The target is a CoA-binding protein from a Flavobacteriaceae bacterium.

Target sequence: MVAKFKTLVLGASTNPERFSSKSVLMLINSGIEVVALGKSKGKIHGIKIENFQKYYKNVHTITLYISPKNQDKYFSYILKLNPSRVIFNPGTENPILFRFLEKHSISYELSCTIVLISTNQYKSQEGNKSV

Starting nanobody, numbered sequentially along the chain: EVQLQASGGGFVQPGGSLRLSCAASGSTSGVIGIGWFRQAPGKEREFVSAIIILLDDESYYADSVKGRFTISRDNSKNTVYLQMNSLRAEDTATYYCAPRLAGRGGRPEGYWGQGTQVTVSS

Predicted starting complex, target first:
């Protein structure tokens, strides 16, 4: 069950005050397997942060914490990982990437990973249909 | 479902200020925040700012507007504001507000609305 939502935190940081770092902690505390990639190698909450485009098997979700101007180099990487969804956290929204994901049939949502976890909505599929 | 209406655009000289409004009506079920985007002629729509209501109105800004724009919310009026100061010609665009929804996949295009024009010209 838990491995179903394996999450790559893209834009991870060793600074615990960053929202990406809070997301790592909250994901782990929810029993979700986390892999992390950022600018600099390091650790946060016991998770190793890689600084290169390492291939990870069975990534269900990529949660973005990188600004739009820095996203171009990850387009092919996201395709290679082939996640079930990409989450655009606030400040990462990039309509160029929206179109790229749509073209390749990868779902995405404009949301907030911390809020999804804290409201018990992270493990919803592509979201609720009309309620 | 939620309906968002952006307003408050206009003509302003460089260095001037405008305040945009995003008024919400209808059902707010599932809305976690409100975002502002803009689109200049011939360019892709881009992120400007967001407020995450469920994180005590935590606010986010694109690098190009940090320090000049301020997003805020009036809880009594279901309205989010974008205060735009020190406006530049490159801020000229149609500005749109859109909801941020929990768990919605796919495109947000159904929530863009008509937008409001901001023109910064001497």

All structures and binding outcomes here are computed, and none has been measured.

The A102R change is predicted to be neutral for binding. In the binder's CDR3, alanine only grazes target S111, L116 and Q121, while the longer arginine rests against Q121 without forming a salt bridge. Binder I32 meanwhile loses contact with target C112. The starting design remains the baseline.

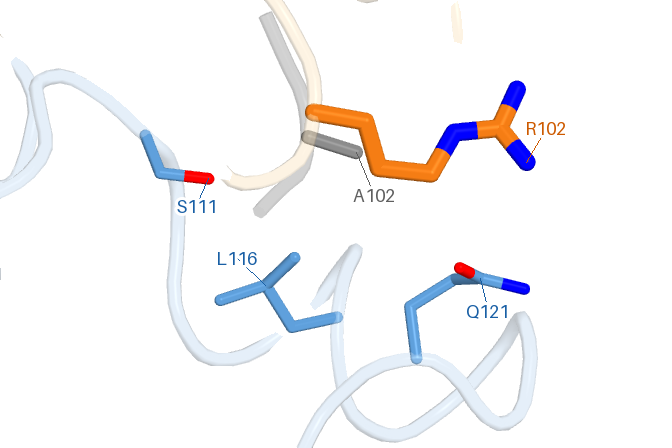
A102R near target S111, L116 and Q121, with the old side chain gray, the new one orange and target residues blue. Dashes in these pictures mark polar contacts in a single prediction; the text goes by what most predictions agree on, which may be fewer bonds.

Our model suggests that L54Y/R104K hinders recognition of the target. In the baseline, L54 in CDR2 lies against target V115, and R104 in CDR3 brushes target Y108, E109, E126 and G127. The mutant cannot be placed reliably, so there are no new contacts to read. Either change could be responsible, and neither is kept.

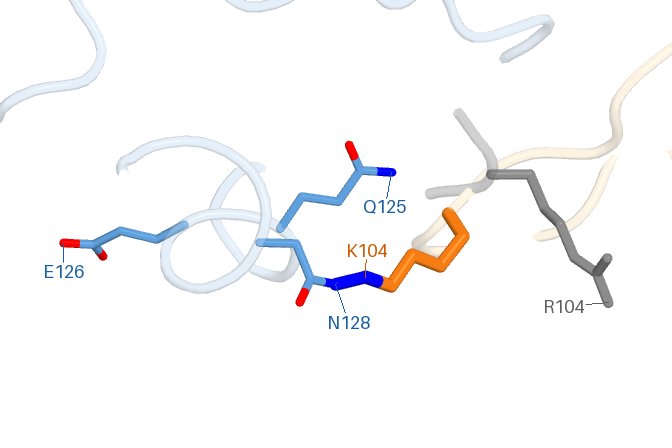
R104K with target Q125, E126 and N128.

The predicted effect of I52L/A102R on binding is favorable. Leucine at CDR2 position 52 keeps isoleucine's contact with target P90 and also reaches C112. R102 now hydrogen-bonds to target Q121 and forms a salt bridge with E126. Elsewhere, binder L55 gains target I114, while binder I32 loses target C112 and binder D63 loses its salt bridge to target K69. Since A102R alone is neutral, the differently branched leucine seems to matter, either by itself or together with the arginine. This mutant becomes the baseline.

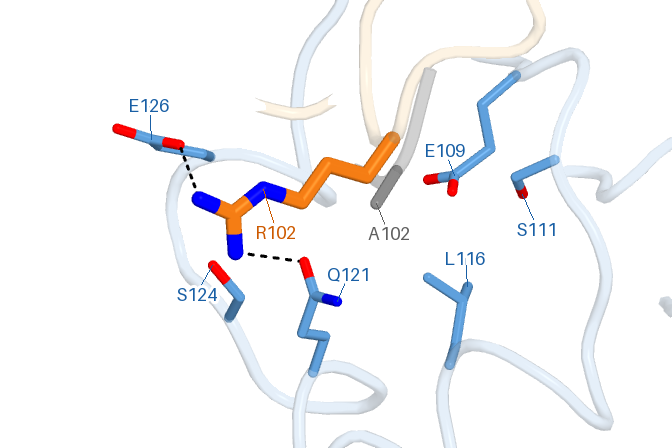
A102R among target E109, S111, L116, Q121, S124 and E126.

Model output for G110N: impaired binding to the target. Neither residue at this CDR3 position holds a steady contact, and binder P108 actually gains one with target F98, so the contacts do not explain the loss. The loop may need glycine's backbone freedom. G110 stays.

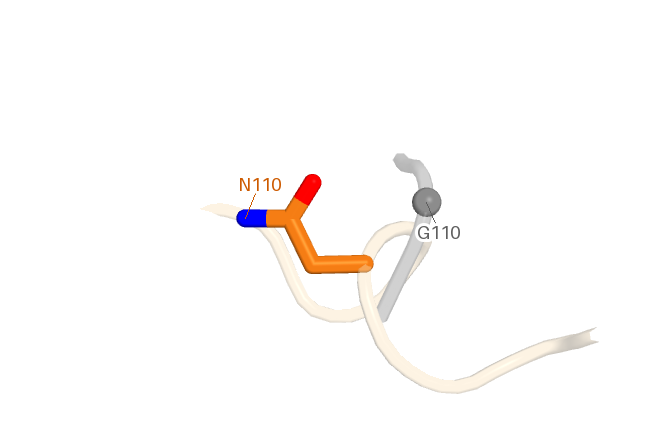
G110N, with no target residue close enough to draw.

Per the model, R100Y boosts affinity for the target. In CDR3, arginine hydrogen-bonds to the backbone of target F88 and S111, leans on P90 and L110, and forms a salt bridge with E93. Tyrosine gives up the charge and the backbone bonds, but fits against P90, E93, L110 and S111 and hydrogen-bonds to E93. A rigid ring with a polar tip plausibly suits this mix of nonpolar surface and acid. Although binder I32 loses target S111, R100Y joins the baseline.

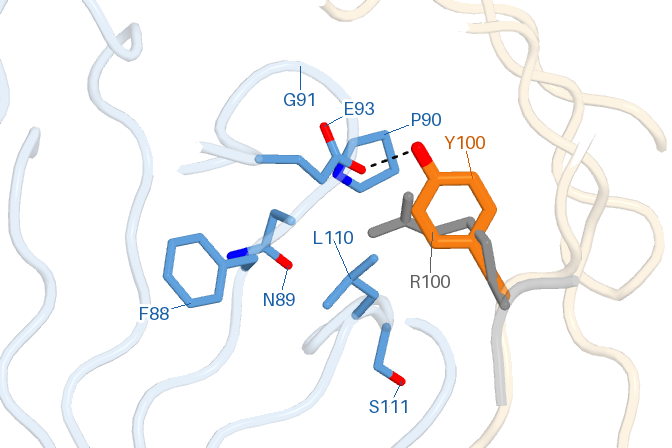
R100Y with target F88, N89, P90, G91, E93, L110 and S111.

Swap in E58R/Y100I and the nanobody is predicted to end up a much weaker binder. The mutant reverses the charge of a CDR2 residue that touches target F19, and removes the ring and hydroxyl that engage target P90, E93, L110 and S111. No dependable binding arrangement emerges. The blame cannot be divided between the changes, and both are dropped.

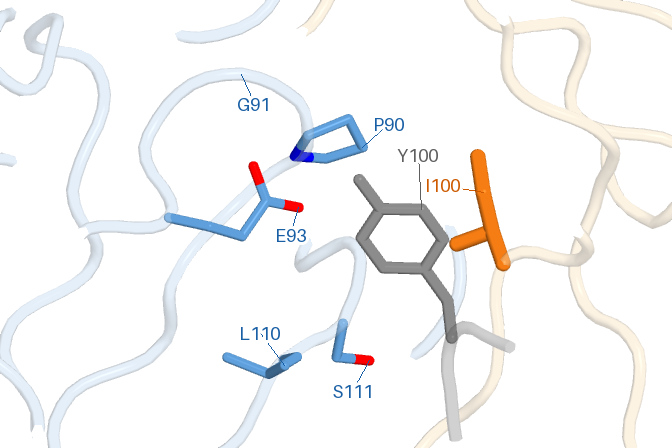
Y100I with target P90, G91, E93, L110 and S111.

The Y100K change is predicted to hurt binding. Lysine could in principle pair with target E93, as arginine does. Instead the binder adopts a different pose, with K100 hydrogen-bonding to target S30 and N120 and lying against I117 and S118. Positive charge alone appears insufficient to hold the original site, and Y100 stays.

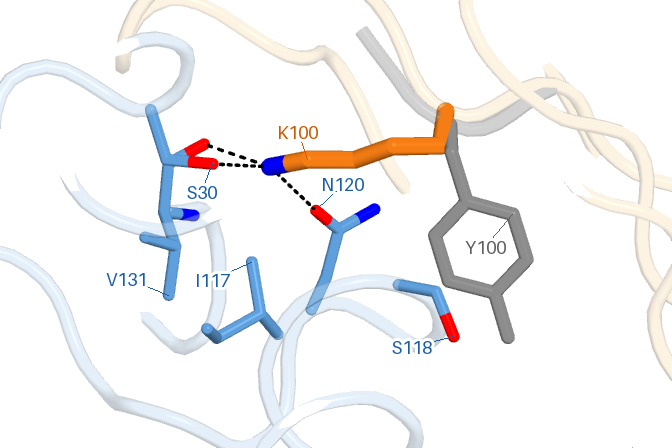
Y100K with target S30, I117, S118, N120 and V131, the old binder laid onto the new pose.

Our model suggests that I32P/Y100F weakens recognition of the target. Proline in CDR1 keeps isoleucine's contact with target V115. Phenylalanine touches target P90 and C112, but has no hydroxyl to offer E93. The pose shifts: binder L52 gains target F19 and I114, and binder L54 gains target S118, while framework residues F37 and E44 lose their hold on target E93, I96 and R99. The missing hydroxyl is a plausible cause, but proline may also distort its loop. Neither change is kept.

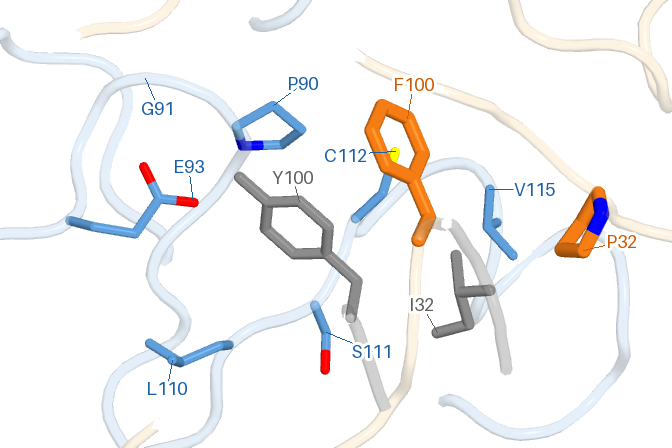
I32P/Y100F with target P90, G91, E93, L110, S111, C112 and V115.

The computed effect of Y100M on binding is severely detrimental. Methionine is flexible and largely nonpolar, with neither tyrosine's flat face nor a hydrogen-bond donor for target E93, and the model finds no trustworthy placement for the mutant. Hydrophobic bulk alone seems inadequate here. The baseline keeps tyrosine.

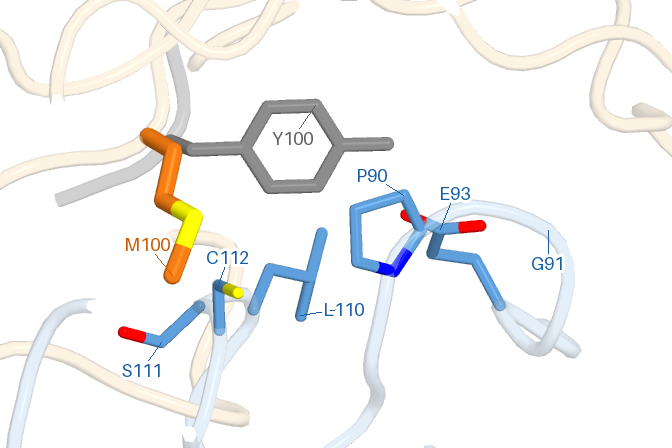
Y100M laid onto the earlier design's pose, with target P90, G91, E93, L110, S111 and C112.

Model output for G103M: improved binding to the target. The backbone of this CDR3 glycine hydrogen-bonds to target E109, whereas methionine pairs backbone to backbone with target L110. Because the new bond involves only the main chain, the benefit may come from how a less flexible backbone positions the loop. G103M is carried forward.

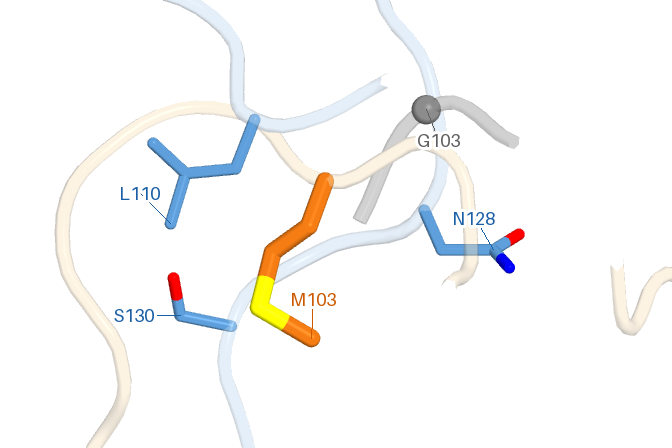
G103M with target L110, N128 and S130, the old binder laid onto the new pose.

Per the model, G106L lowers affinity for the target. Glycine at this CDR3 position makes backbone hydrogen bonds to target Y108 and S130. Leucine loses them and only skims target E102. Its side chain probably prevents the close approach those bonds need, so G106 stays.

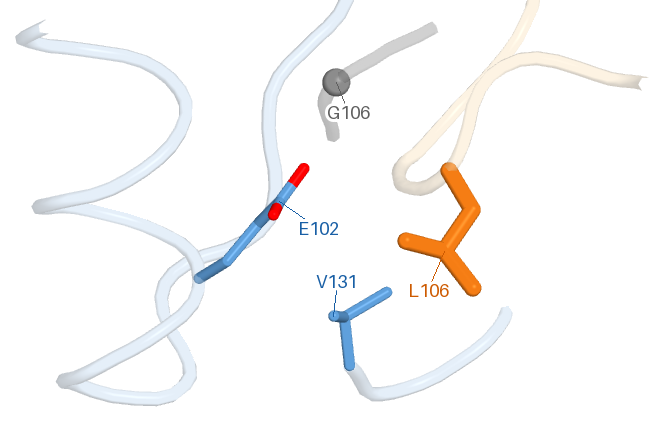
G106L with target E102 and V131, the old binder laid onto the new pose.

With T28I swapped in, the nanobody is expected to bind more weakly. Neither residue at this CDR1 position touches the target consistently. Binder F47 gains target E93, and binder R102 gains target E109 and S111, so the contacts offer no explanation for the decline. The baseline is unchanged.

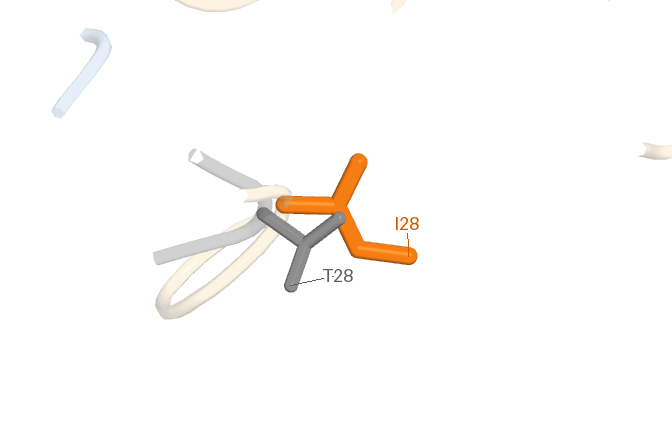
T28I, with no target residue near enough to show.

The L55Y change is predicted to help binding. Tyrosine preserves this CDR2 leucine's contacts with target I114 and V115 and adds a hydrogen bond to target K22, which suggests that it suits a greasy patch with a polar rim. Its neighbors adjust: binder L52 trades target P90 for V115, and binder L54 trades target V115 for T119. Binder E58 leaves target F19, and binder L101 gains a backbone pairing with target L110. L55Y enters the baseline.

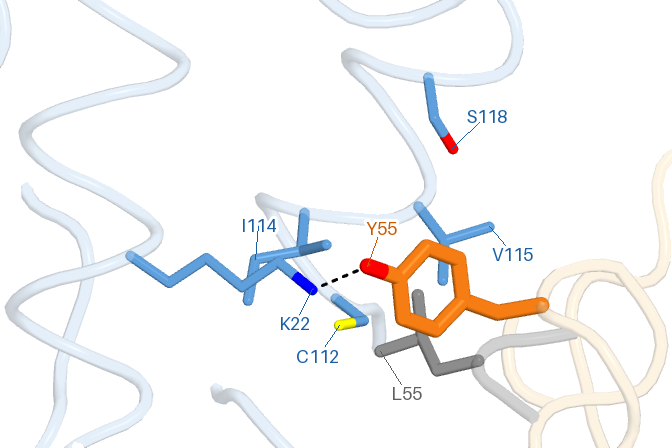
L55Y with target K22, C112, I114, V115 and S118.

Our model suggests that S29L greatly hinders recognition of the target. This CDR1 position has no lasting contact before or after, yet the pose shifts. Binder R102 gains target S111, and binder M103 and G105 gain backbone bonds to target L110 and Y108, respectively. However, binder E44, L52 and L54 lose target I96, V115 and T119, respectively. The damage appears indirect, perhaps through altered loop shape, and S29 stays.

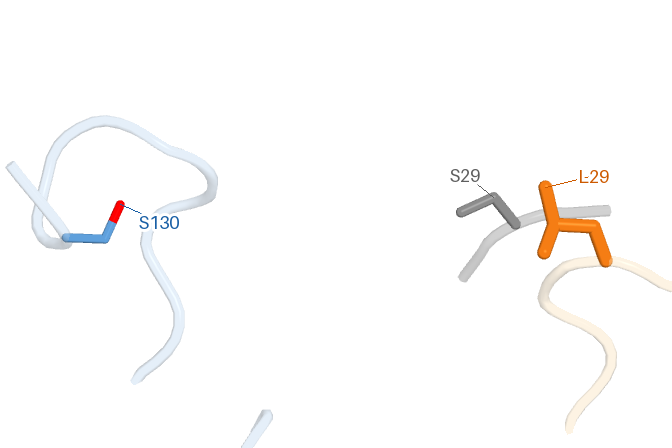
S29L with target S130.

The predicted effect of M103Y on binding is strongly detrimental. In the current baseline, this CDR3 methionine rests against target V131. With tyrosine, the model settles on no reliable complex. A broad, rigid ring may not fit where a slender, flexible chain does. M103 is retained.

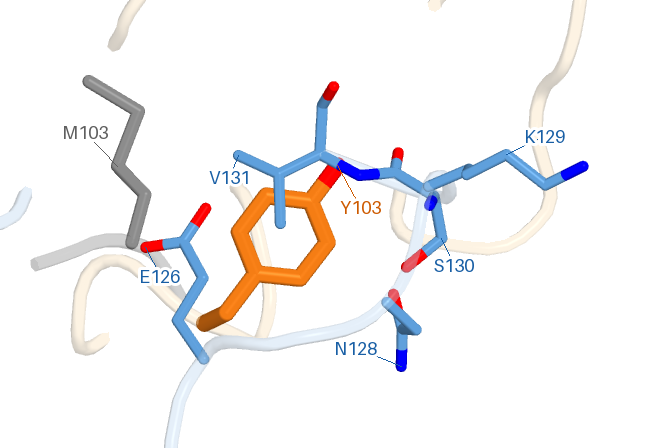
M103Y laid onto the earlier design's pose, with target E126, N128, K129, S130 and V131.

Model output for I32V: greatly impaired binding to the target. Isoleucine in CDR1 touches target S111 and V115, while the shorter valine reaches only V115. Binder E44 also loses target I96, though binder R107 gains target L110. Isoleucine's extra reach may help seat the binder, but these modest differences do not fully explain so large a drop. I32 stays.

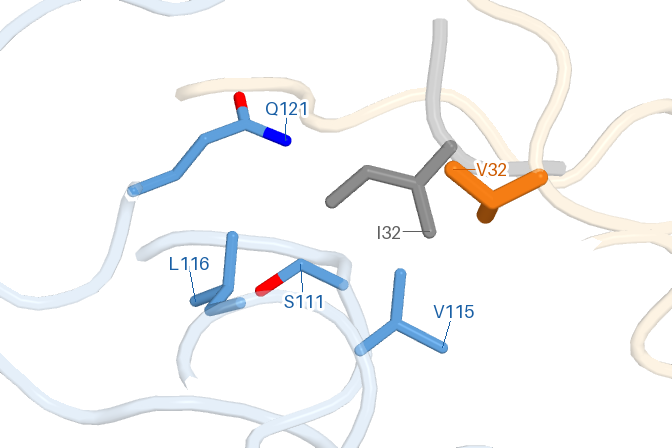
I32V with target S111, V115, L116 and Q121.

The best design overall carries I52L/L55Y/R100Y/A102R/G103M. It is predicted to bind far better than the starting nanobody, and its interface is modelled with confidence.

Final sequence: EVQLQASGGGFVQPGGSLRLSCAASGSTSGVIGIGWFRQAPGKEREFVSAILILYDDESYYADSVKGRFTISRDNSKNTVYLQMNSLRAEDTATYYCAPYLRMRGGRPEGYWGQGTQVTVSS

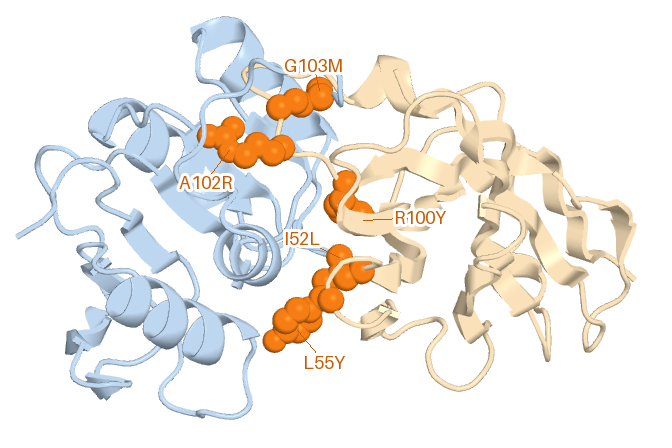
The final complex, with the target pale blue, the binder pale orange and side chains that differ from the start as orange spheres.

For this target, the predictions favor nonpolar side chains that fit closely, with hydrogen-bonding tips where a charged partner is within reach. Binder position 100 does best with tyrosine, which covers target P90, L110 and S111 and bonds to E93. Tyrosine at binder position 55 similarly covers target I114 and V115 and bonds to K22. Binder I32, L52 and L54 supply aliphatic contacts along the target stretch from S111 to T119.

In CDR3, the predictions favor flexible methionine at 103, against target V131, and glycine at 106 and 110. Binder L101 pairs with the backbone of target L110. Binder R102, which arrives as a gain only alongside L52, ends up bonded to target E109, Q121 and S124, though close to the like-charged R85. The framework also carries part of the interface, although it is not varied here: its F37, F47, Y60 and W112 collectively meet target F19, P90, G91, E93 and L110, and its E44 forms a salt bridge with target R99.

The predictions argue against lysine or methionine at binder position 100, tyrosine at 103, leucine at 106, asparagine at 110 and shortening I32 to valine. They also disfavor the larger hydrophobic residues tried at 28 and 29, a reminder that a loop position with no steady target contact is not necessarily free to change.